# Side-chain swaps in a minibinder against antitoxin HipB

The target is the bacterial antitoxin HipB: MDYLISILPQLGMSLQITRKMLGLTQREAGERVGLLPKTISALENHPASCSIESLFKYLSALELDIVLRPRKEAYNHMLEEASIAISDSQKPENVGE

The starting design is a 63-residue minibinder: MFSKEEKEELFRRYKRKLRREIGPDASKYISFLESLDEESRAEFVAFILEVMERRERNRRRRQ

All structures here are computer models, and every effect on binding is predicted from them rather than measured.

## The binder's second and third helices

The first variant carries Lys28Thr and Val51Gln, and is predicted to underperform the starting design, which remains the incumbent, or best design so far. Binder Lys28, on helix 2, only grazes target Gln16, while Val51, on helix 3, rests against target Leu22. The variant has no reliable modelled pose, so its contacts are unknown. A polar amide beside leucine is a plausible liability, but the two swaps cannot be separated.

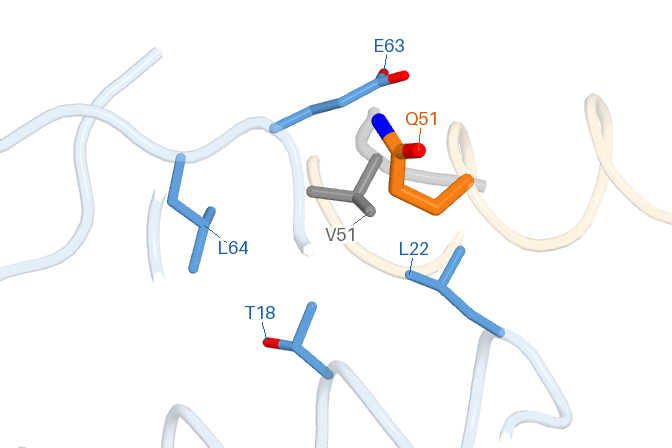
Val51Gln, with the old side chain in gray, the new one in orange, and target Thr18, Leu22, Glu63 and Leu64 in blue. The close-ups each come from a single predicted structure, whose polar contacts are dashed; only those that persist from model to model count as bonds in the text.

Taken alone, Phe47Trp is expected to make the design bind less tightly than the incumbent. Binder Phe47, on helix 3, lies against target Tyr3 and Leu64, linking residues far apart in sequence. With tryptophan there, the binder cannot be placed with confidence. Both side chains are aromatic, which suggests that the larger, fused indole is the wrong shape for this space.

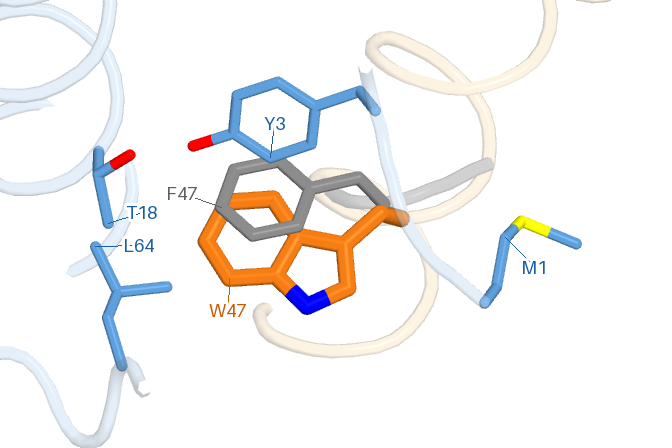
Phe47Trp with target Met1, Tyr3, Thr18 and Leu64.

The variant with Leu18Val and Phe32Thr has predicted binding about on par with the incumbent, and is not kept. On binder helix 1, valine still reaches target Met21, as leucine does. On helix 2, threonine retains the phenylalanine's contact with target Met13 but loses Gln10. Elsewhere, binder Phe2 meets target Met1, while Tyr29 and Glu43 leave target Met13 and Tyr3, respectively. A ring at position 32 appears dispensable in this setting.

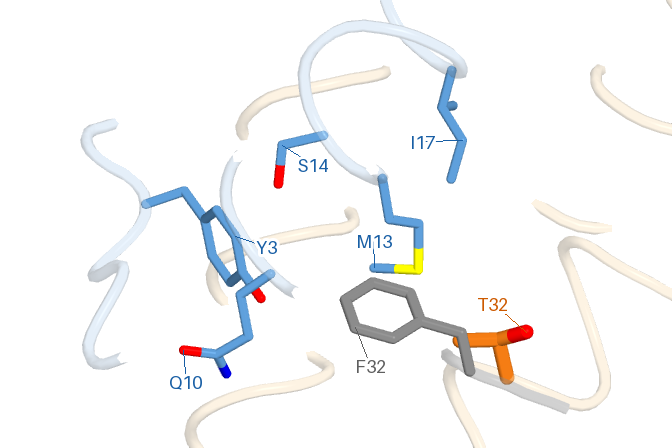
Phe32Thr with target Tyr3, Gln10, Met13, Ser14 and Ile17.

In the modelled complex, Phe47Tyr with Ile48Val is an affinity-reducing change. In the incumbent, these helix 3 neighbors divide the work: Phe47 touches target Tyr3 and Leu64, and Ile48 touches target Thr18 and Met21. One swap adds a hydroxyl and the other removes a carbon. Thinner packing at position 48 could account for the loss, but no dependable pose emerges to test that idea.

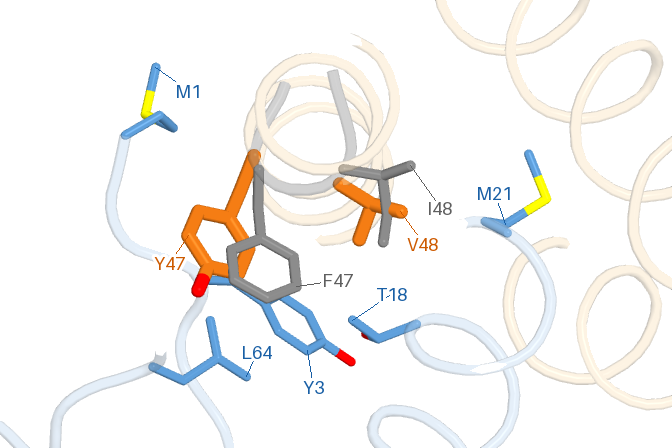
Phe47Tyr and Ile48Val laid onto the incumbent's pose, with target Tyr3, Thr18, Met21 and Leu64.

A binder carrying Phe32Ser and Phe47Ile is predicted to fall short of the incumbent. It gives up the ring that covers target Gln10 and Met13, as well as the ring that meets target Tyr3 and Leu64. Small, polar serine and branched isoleucine probably cannot supply the same surface, although the variant's placement is uncertain and neither swap can be blamed alone.

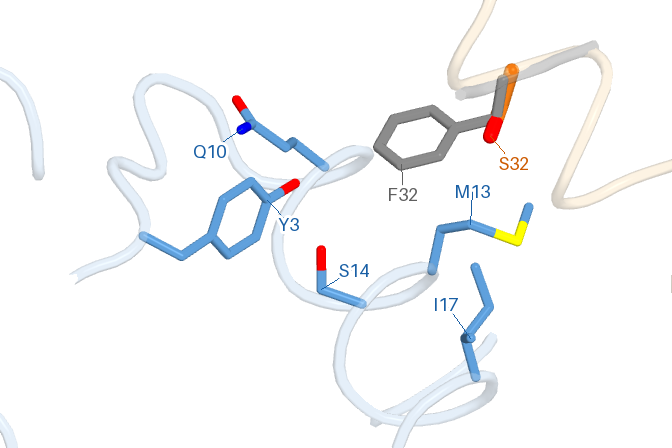
Phe32Ser laid onto the incumbent's pose, with target Gln10, Met13 and Ile17.

## Along the target helix from Gln10 to Leu22

On its own, Arg55Tyr is expected to give far tighter binding, and this variant becomes the incumbent. Binder position 55, late in helix 3, leans on target Leu22 before and after the swap. A flat aromatic ring plausibly covers that leucine better than a flexible, charged arginine. Nearby, binder Asn58 gains a hydrogen bond to target Glu63, while binder Arg54 loses one to that residue's backbone.

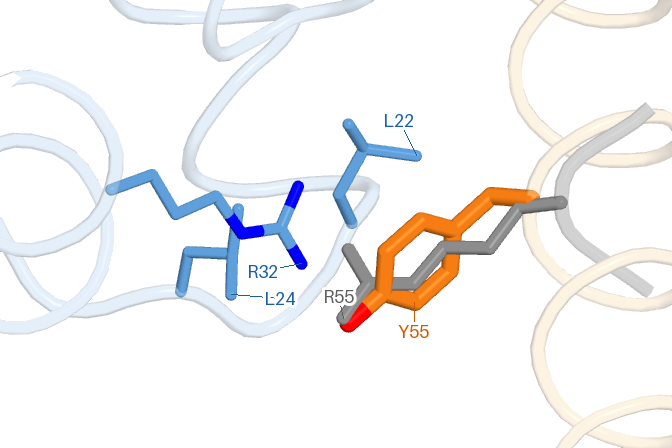
Arg55Tyr with target Leu22, Leu24 and Arg32.

The variant combining Phe32Tyr and Met52Tyr is predicted to show far weaker binding than the incumbent. Binder Phe32 now spans target Gln10, Met13 and Ile17, whereas Tyr32 keeps only Met13. Tyr52 preserves the methionine's contact with target Met21, but binder Leu18 and Ile22 both lose theirs. A rigid ring at position 52 may crowd helix 1 away from this shared partner, though either swap could contribute.

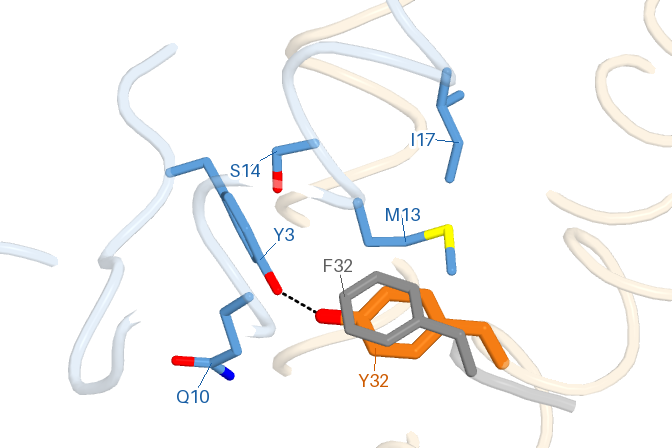
Phe32Tyr with target Tyr3, Gln10, Met13, Ser14 and Ile17.

For the computed complex, Tyr29Phe with Arg54Glu is a strongly affinity-reducing change. Binder Tyr29, on helix 2, nestles among target Met13, Gln16, Ile17 and Lys20 and hydrogen-bonds to Gln16. Binder Arg54 just brushes target Glu63. The variant yields no trustworthy pose, but chemistry suggests two possible costs: phenylalanine lacks the bonding hydroxyl, and glutamate brings a negative charge near another.

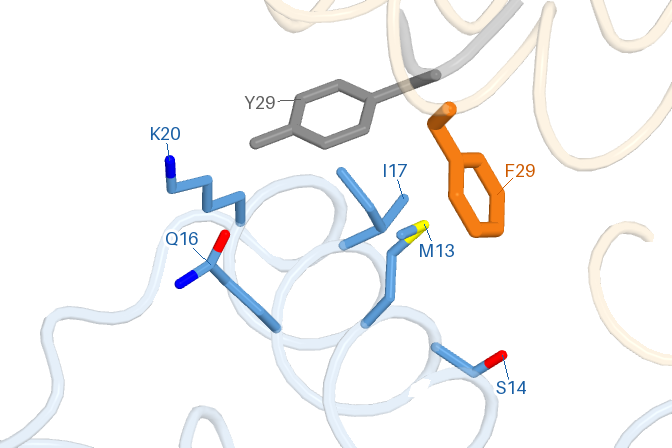
Tyr29Phe with target Met13, Gln16, Ile17 and Lys20.

Carrying Met52Phe and Tyr55Arg, the binder is predicted to underperform the incumbent by a wide margin. Phe52 still meets target Met21, but binder Leu18 and Ile22 lose that contact, as they do with Tyr52. Arg55 touches target Leu22 and adds a hydrogen bond to the Met21 backbone. Undoing the favorable tyrosine swap could explain the drop, leaving the effect of Phe52 unresolved.

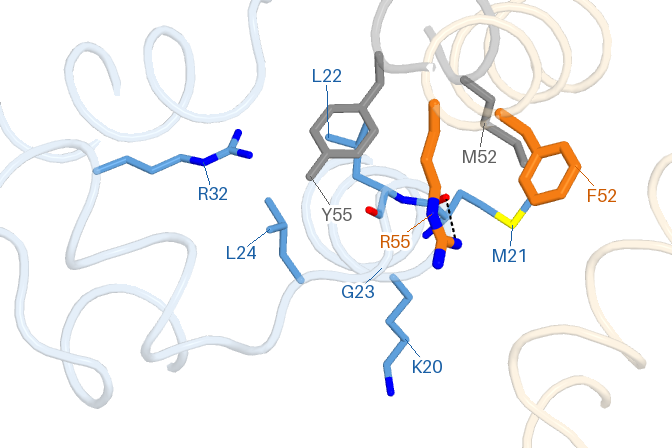
Tyr55Arg and Met52Phe with target Met21, Leu22, Leu24 and Arg32.

Taken together, Ile22Asn and Phe32Tyr give a design expected to bind about as tightly as the incumbent, which stays. On helix 1, Asn22 loses the isoleucine's contact with target Met21 but remains against Lys20 and hydrogen-bonds to it. Tyr32 holds target Met13 and Ile17 and bonds to Tyr3, while binder Glu43 loses contacts at the target's N-terminus. Gains and losses may cancel. Tolerance of Tyr32 here casts suspicion on Met52Tyr in the earlier pair.

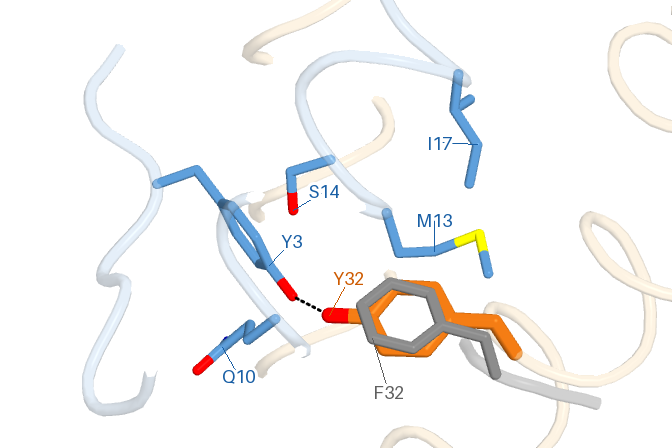
Phe32Tyr among target Tyr3, Gln10, Met13 and Ile17.

The variant with Tyr29Met and Tyr55Arg is computed to bind far more weakly than the incumbent, and settles into no convincing pose. Methionine offers neither the ring that lies along target Met13, Ile17 and Lys20 nor the hydroxyl that bonds to Gln16. Its own cost is unclear, however, because the variant also surrenders the tyrosine over target Leu22.

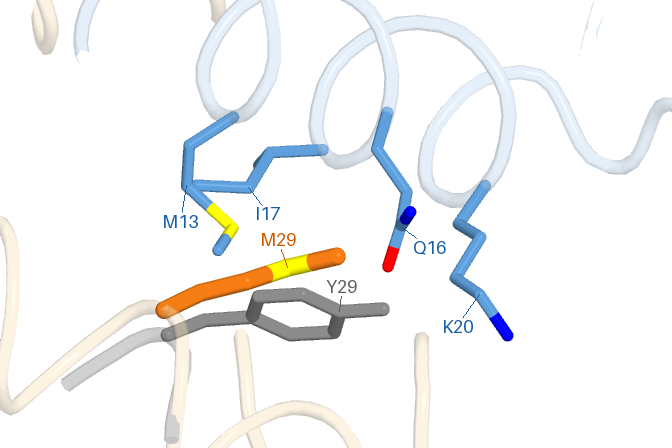
Tyr29Met laid onto the incumbent's pose, with target Met13, Gln16, Ile17 and Lys20.

## Around target Lys20 and Met21

In the modelled complex, Ile22Met with Ala42Ile is an affinity-enhancing change, and both swaps pass into the incumbent. Binder Met22 touches target Lys20 and Met21, just as isoleucine does. On helix 3, Ile42 skims target Met1, where alanine has no steady partner. Binder Tyr29 gains a hydrogen bond to target Lys20, while binder Leu18 leaves Met21. Flexible methionine may let this cluster settle better, but the contacts do not show which swap matters.

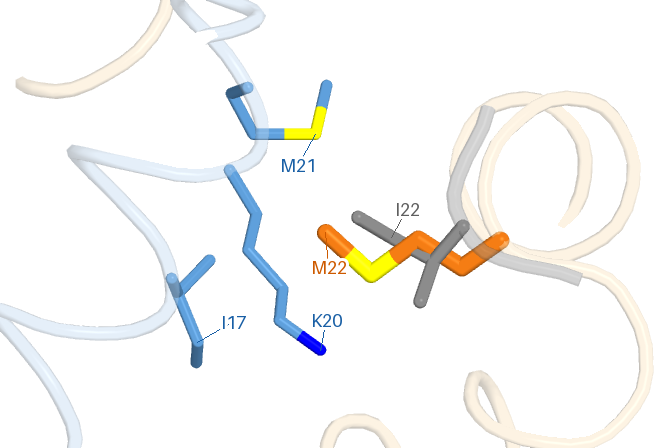
Ile22Met with target Ile17, Lys20 and Met21.

A binder bearing Tyr29Ala and Ile42Val is predicted to trail far behind the incumbent. Ala29 reaches only target Ile17, giving up Met13 and both packing and hydrogen bonds with Gln16 and Lys20. Binder Lys28 also loses its bond to Gln16, and Val42 has no lasting contact. The missing tyrosine is the likelier cause, since Ile42 hardly meets the target. New contacts elsewhere with target Ile17 and Met21 apparently do not compensate.

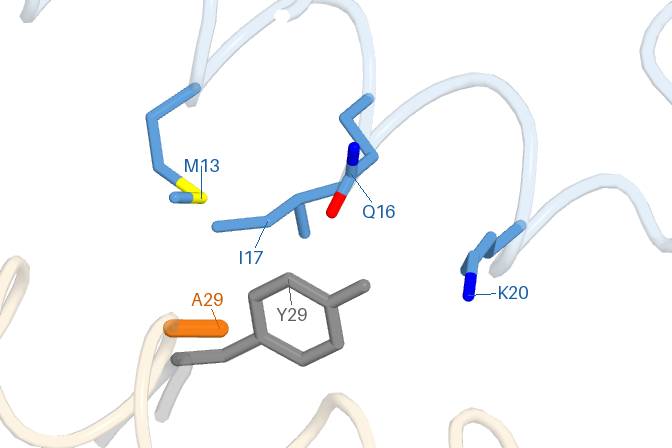
Tyr29Ala with target Met13, Gln16, Ile17 and Lys20.

By itself, Glu21Tyr is expected to loosen binding relative to the incumbent. Binder position 21, on helix 1, makes only glancing contact with target Met21 with either side chain. The differences appear on helix 3: binder Ala46, Met52 and Tyr55 lose target Met1, Leu22 and Leu24, respectively, while Ile48 gains target Ile17. The local contacts do not explain the result.

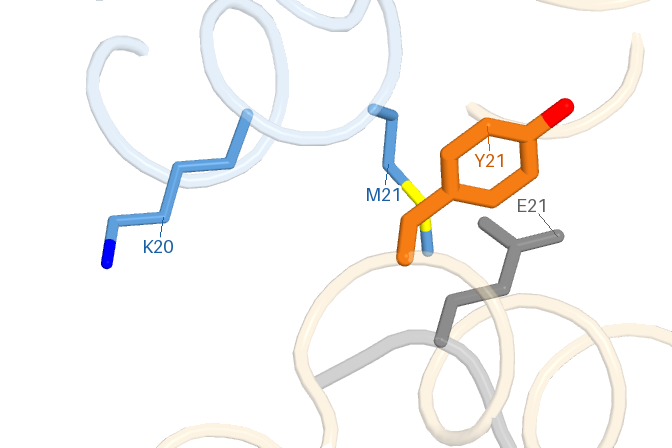
Glu21Tyr with target Lys20 and Met21.

## Helix 3, from the target's N-terminus to Leu24

The variant with Glu43Asn and Phe47Tyr is predicted to show stronger binding and becomes the incumbent. Asn43 stays against target Met1, Asp2 and Tyr3, and its hydrogen bond goes to the backbone of Asp2 instead of Leu4. Tyr47 keeps target Tyr3 and Leu64 and adds a hydrogen bond to Thr18. Both that bond and the removal of negative charge beside Asp2 may help. The earlier loss with Phe47Tyr may therefore reflect Ile48Val or the different background.

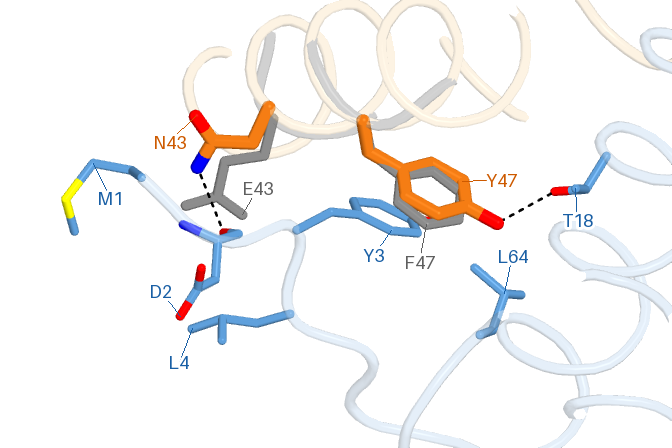
Glu43Asn and Phe47Tyr with target Met1, Asp2, Tyr3, Leu4, Thr18 and Leu64.

For the computed complex, Tyr47Phe with Tyr55Arg is a sharply affinity-reducing change. Phe47 retains the ring's packing but cannot bond to target Thr18. Arg55 keeps target Leu22 and engages Met21, but loses Leu24. The binder shifts, and its Asn43 no longer bonds to target Asp2. Position 55 probably accounts for much of the loss, given its effect in isolation.

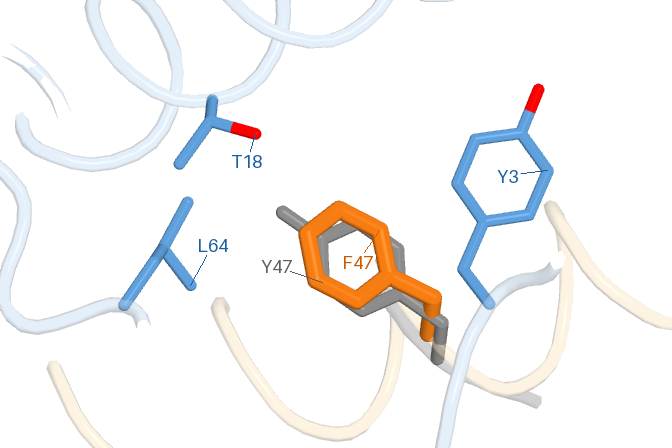
Tyr47Phe, with the old binder laid onto the new pose beside target Tyr3, Thr18 and Leu64.

With Tyr14Phe and Tyr55Arg, the binder is predicted to perform far below the incumbent. Binder Tyr14, on helix 1, touches target Met21, whereas Phe14 finds no stable partner. Arg55 again exchanges target Leu24 for a bond to the Met21 backbone, and again the pose moves. That bond seems a poor substitute for aromatic packing, and any separate cost of Phe14 is masked.

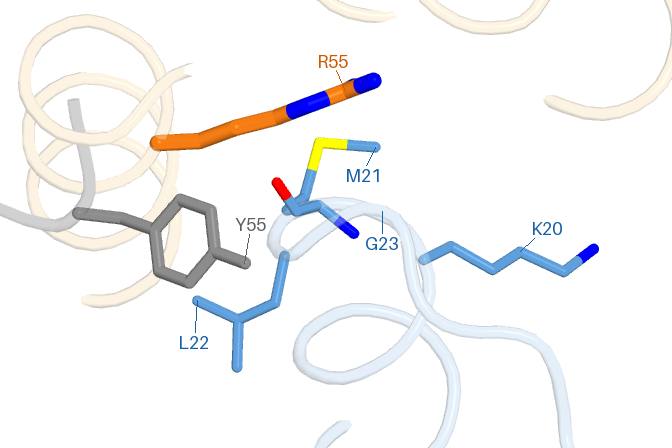
Tyr55Arg, with the old binder laid onto the new pose beside target Lys20, Met21, Leu22 and Gly23.

As a pair, Ser40Phe and Phe44Ile are expected to leave binding far weaker than the incumbent's. On helix 3, Ser40 scarcely reaches target Tyr3, while Phe44 sits against target Tyr3 and Ile17. The variant's position on the target is unresolved. Added bulk at 40 might crowd Tyr3, or isoleucine at 44 might leave a gap.

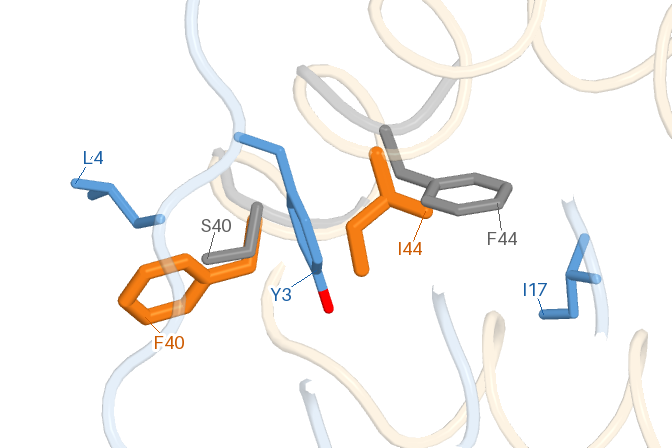
Phe44Ile and Ser40Phe with target Tyr3, Leu4 and Ile17.

## The interface as a whole

The best design carries Ile22Met, Ala42Ile, Glu43Asn, Phe47Tyr and Arg55Tyr. Its interface is modelled with confidence, and its predicted binding is far stronger than that of the starting design.

Its sequence is: MFSKEEKEELFRRYKRKLRREMGPDASKYISFLESLDEESRINFVAYILEVMERYERNRRRRQ

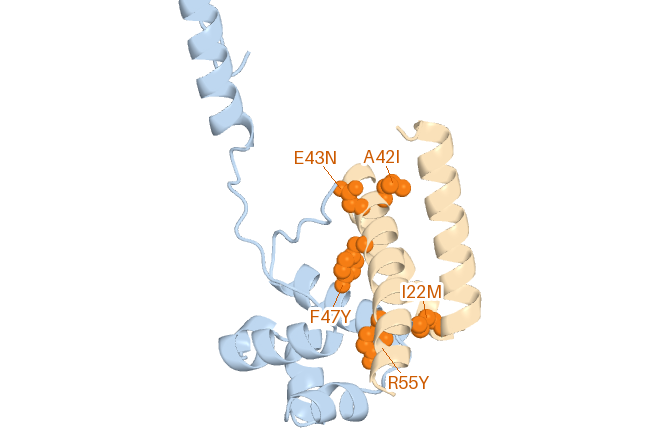
The final complex, with the target pale blue, the binder pale orange and side chains that differ from the start as orange spheres.

The predictions favor a binder that covers the nonpolar surface of target Met13, Ile17, Met21 and Leu22, with hydrogen bonds along its edges. The clearest preference is for tyrosine over arginine at binder position 55, against target Leu22 and Leu24. Evidence from paired swaps supports Tyr29 beside target Gln16 and Lys20, Phe44 against target Tyr3 and Ile17, Tyr47 within reach of target Thr18, and neutral Asn43 beside target Asp2. Nonpolar, nonaromatic side chains at binder positions 22, 48, 51 and 52 complete the cover over target Met21 and Leu22, while position 32 seems more forgiving.

The predictions disfavor tryptophan at binder position 47 and tyrosine at 21. Less certainly, because these swaps come only in pairs, they also argue against a ring at 52, a polar side chain at 51, a shorter one at 48, bulk at 40 and replacing the tyrosine at 29.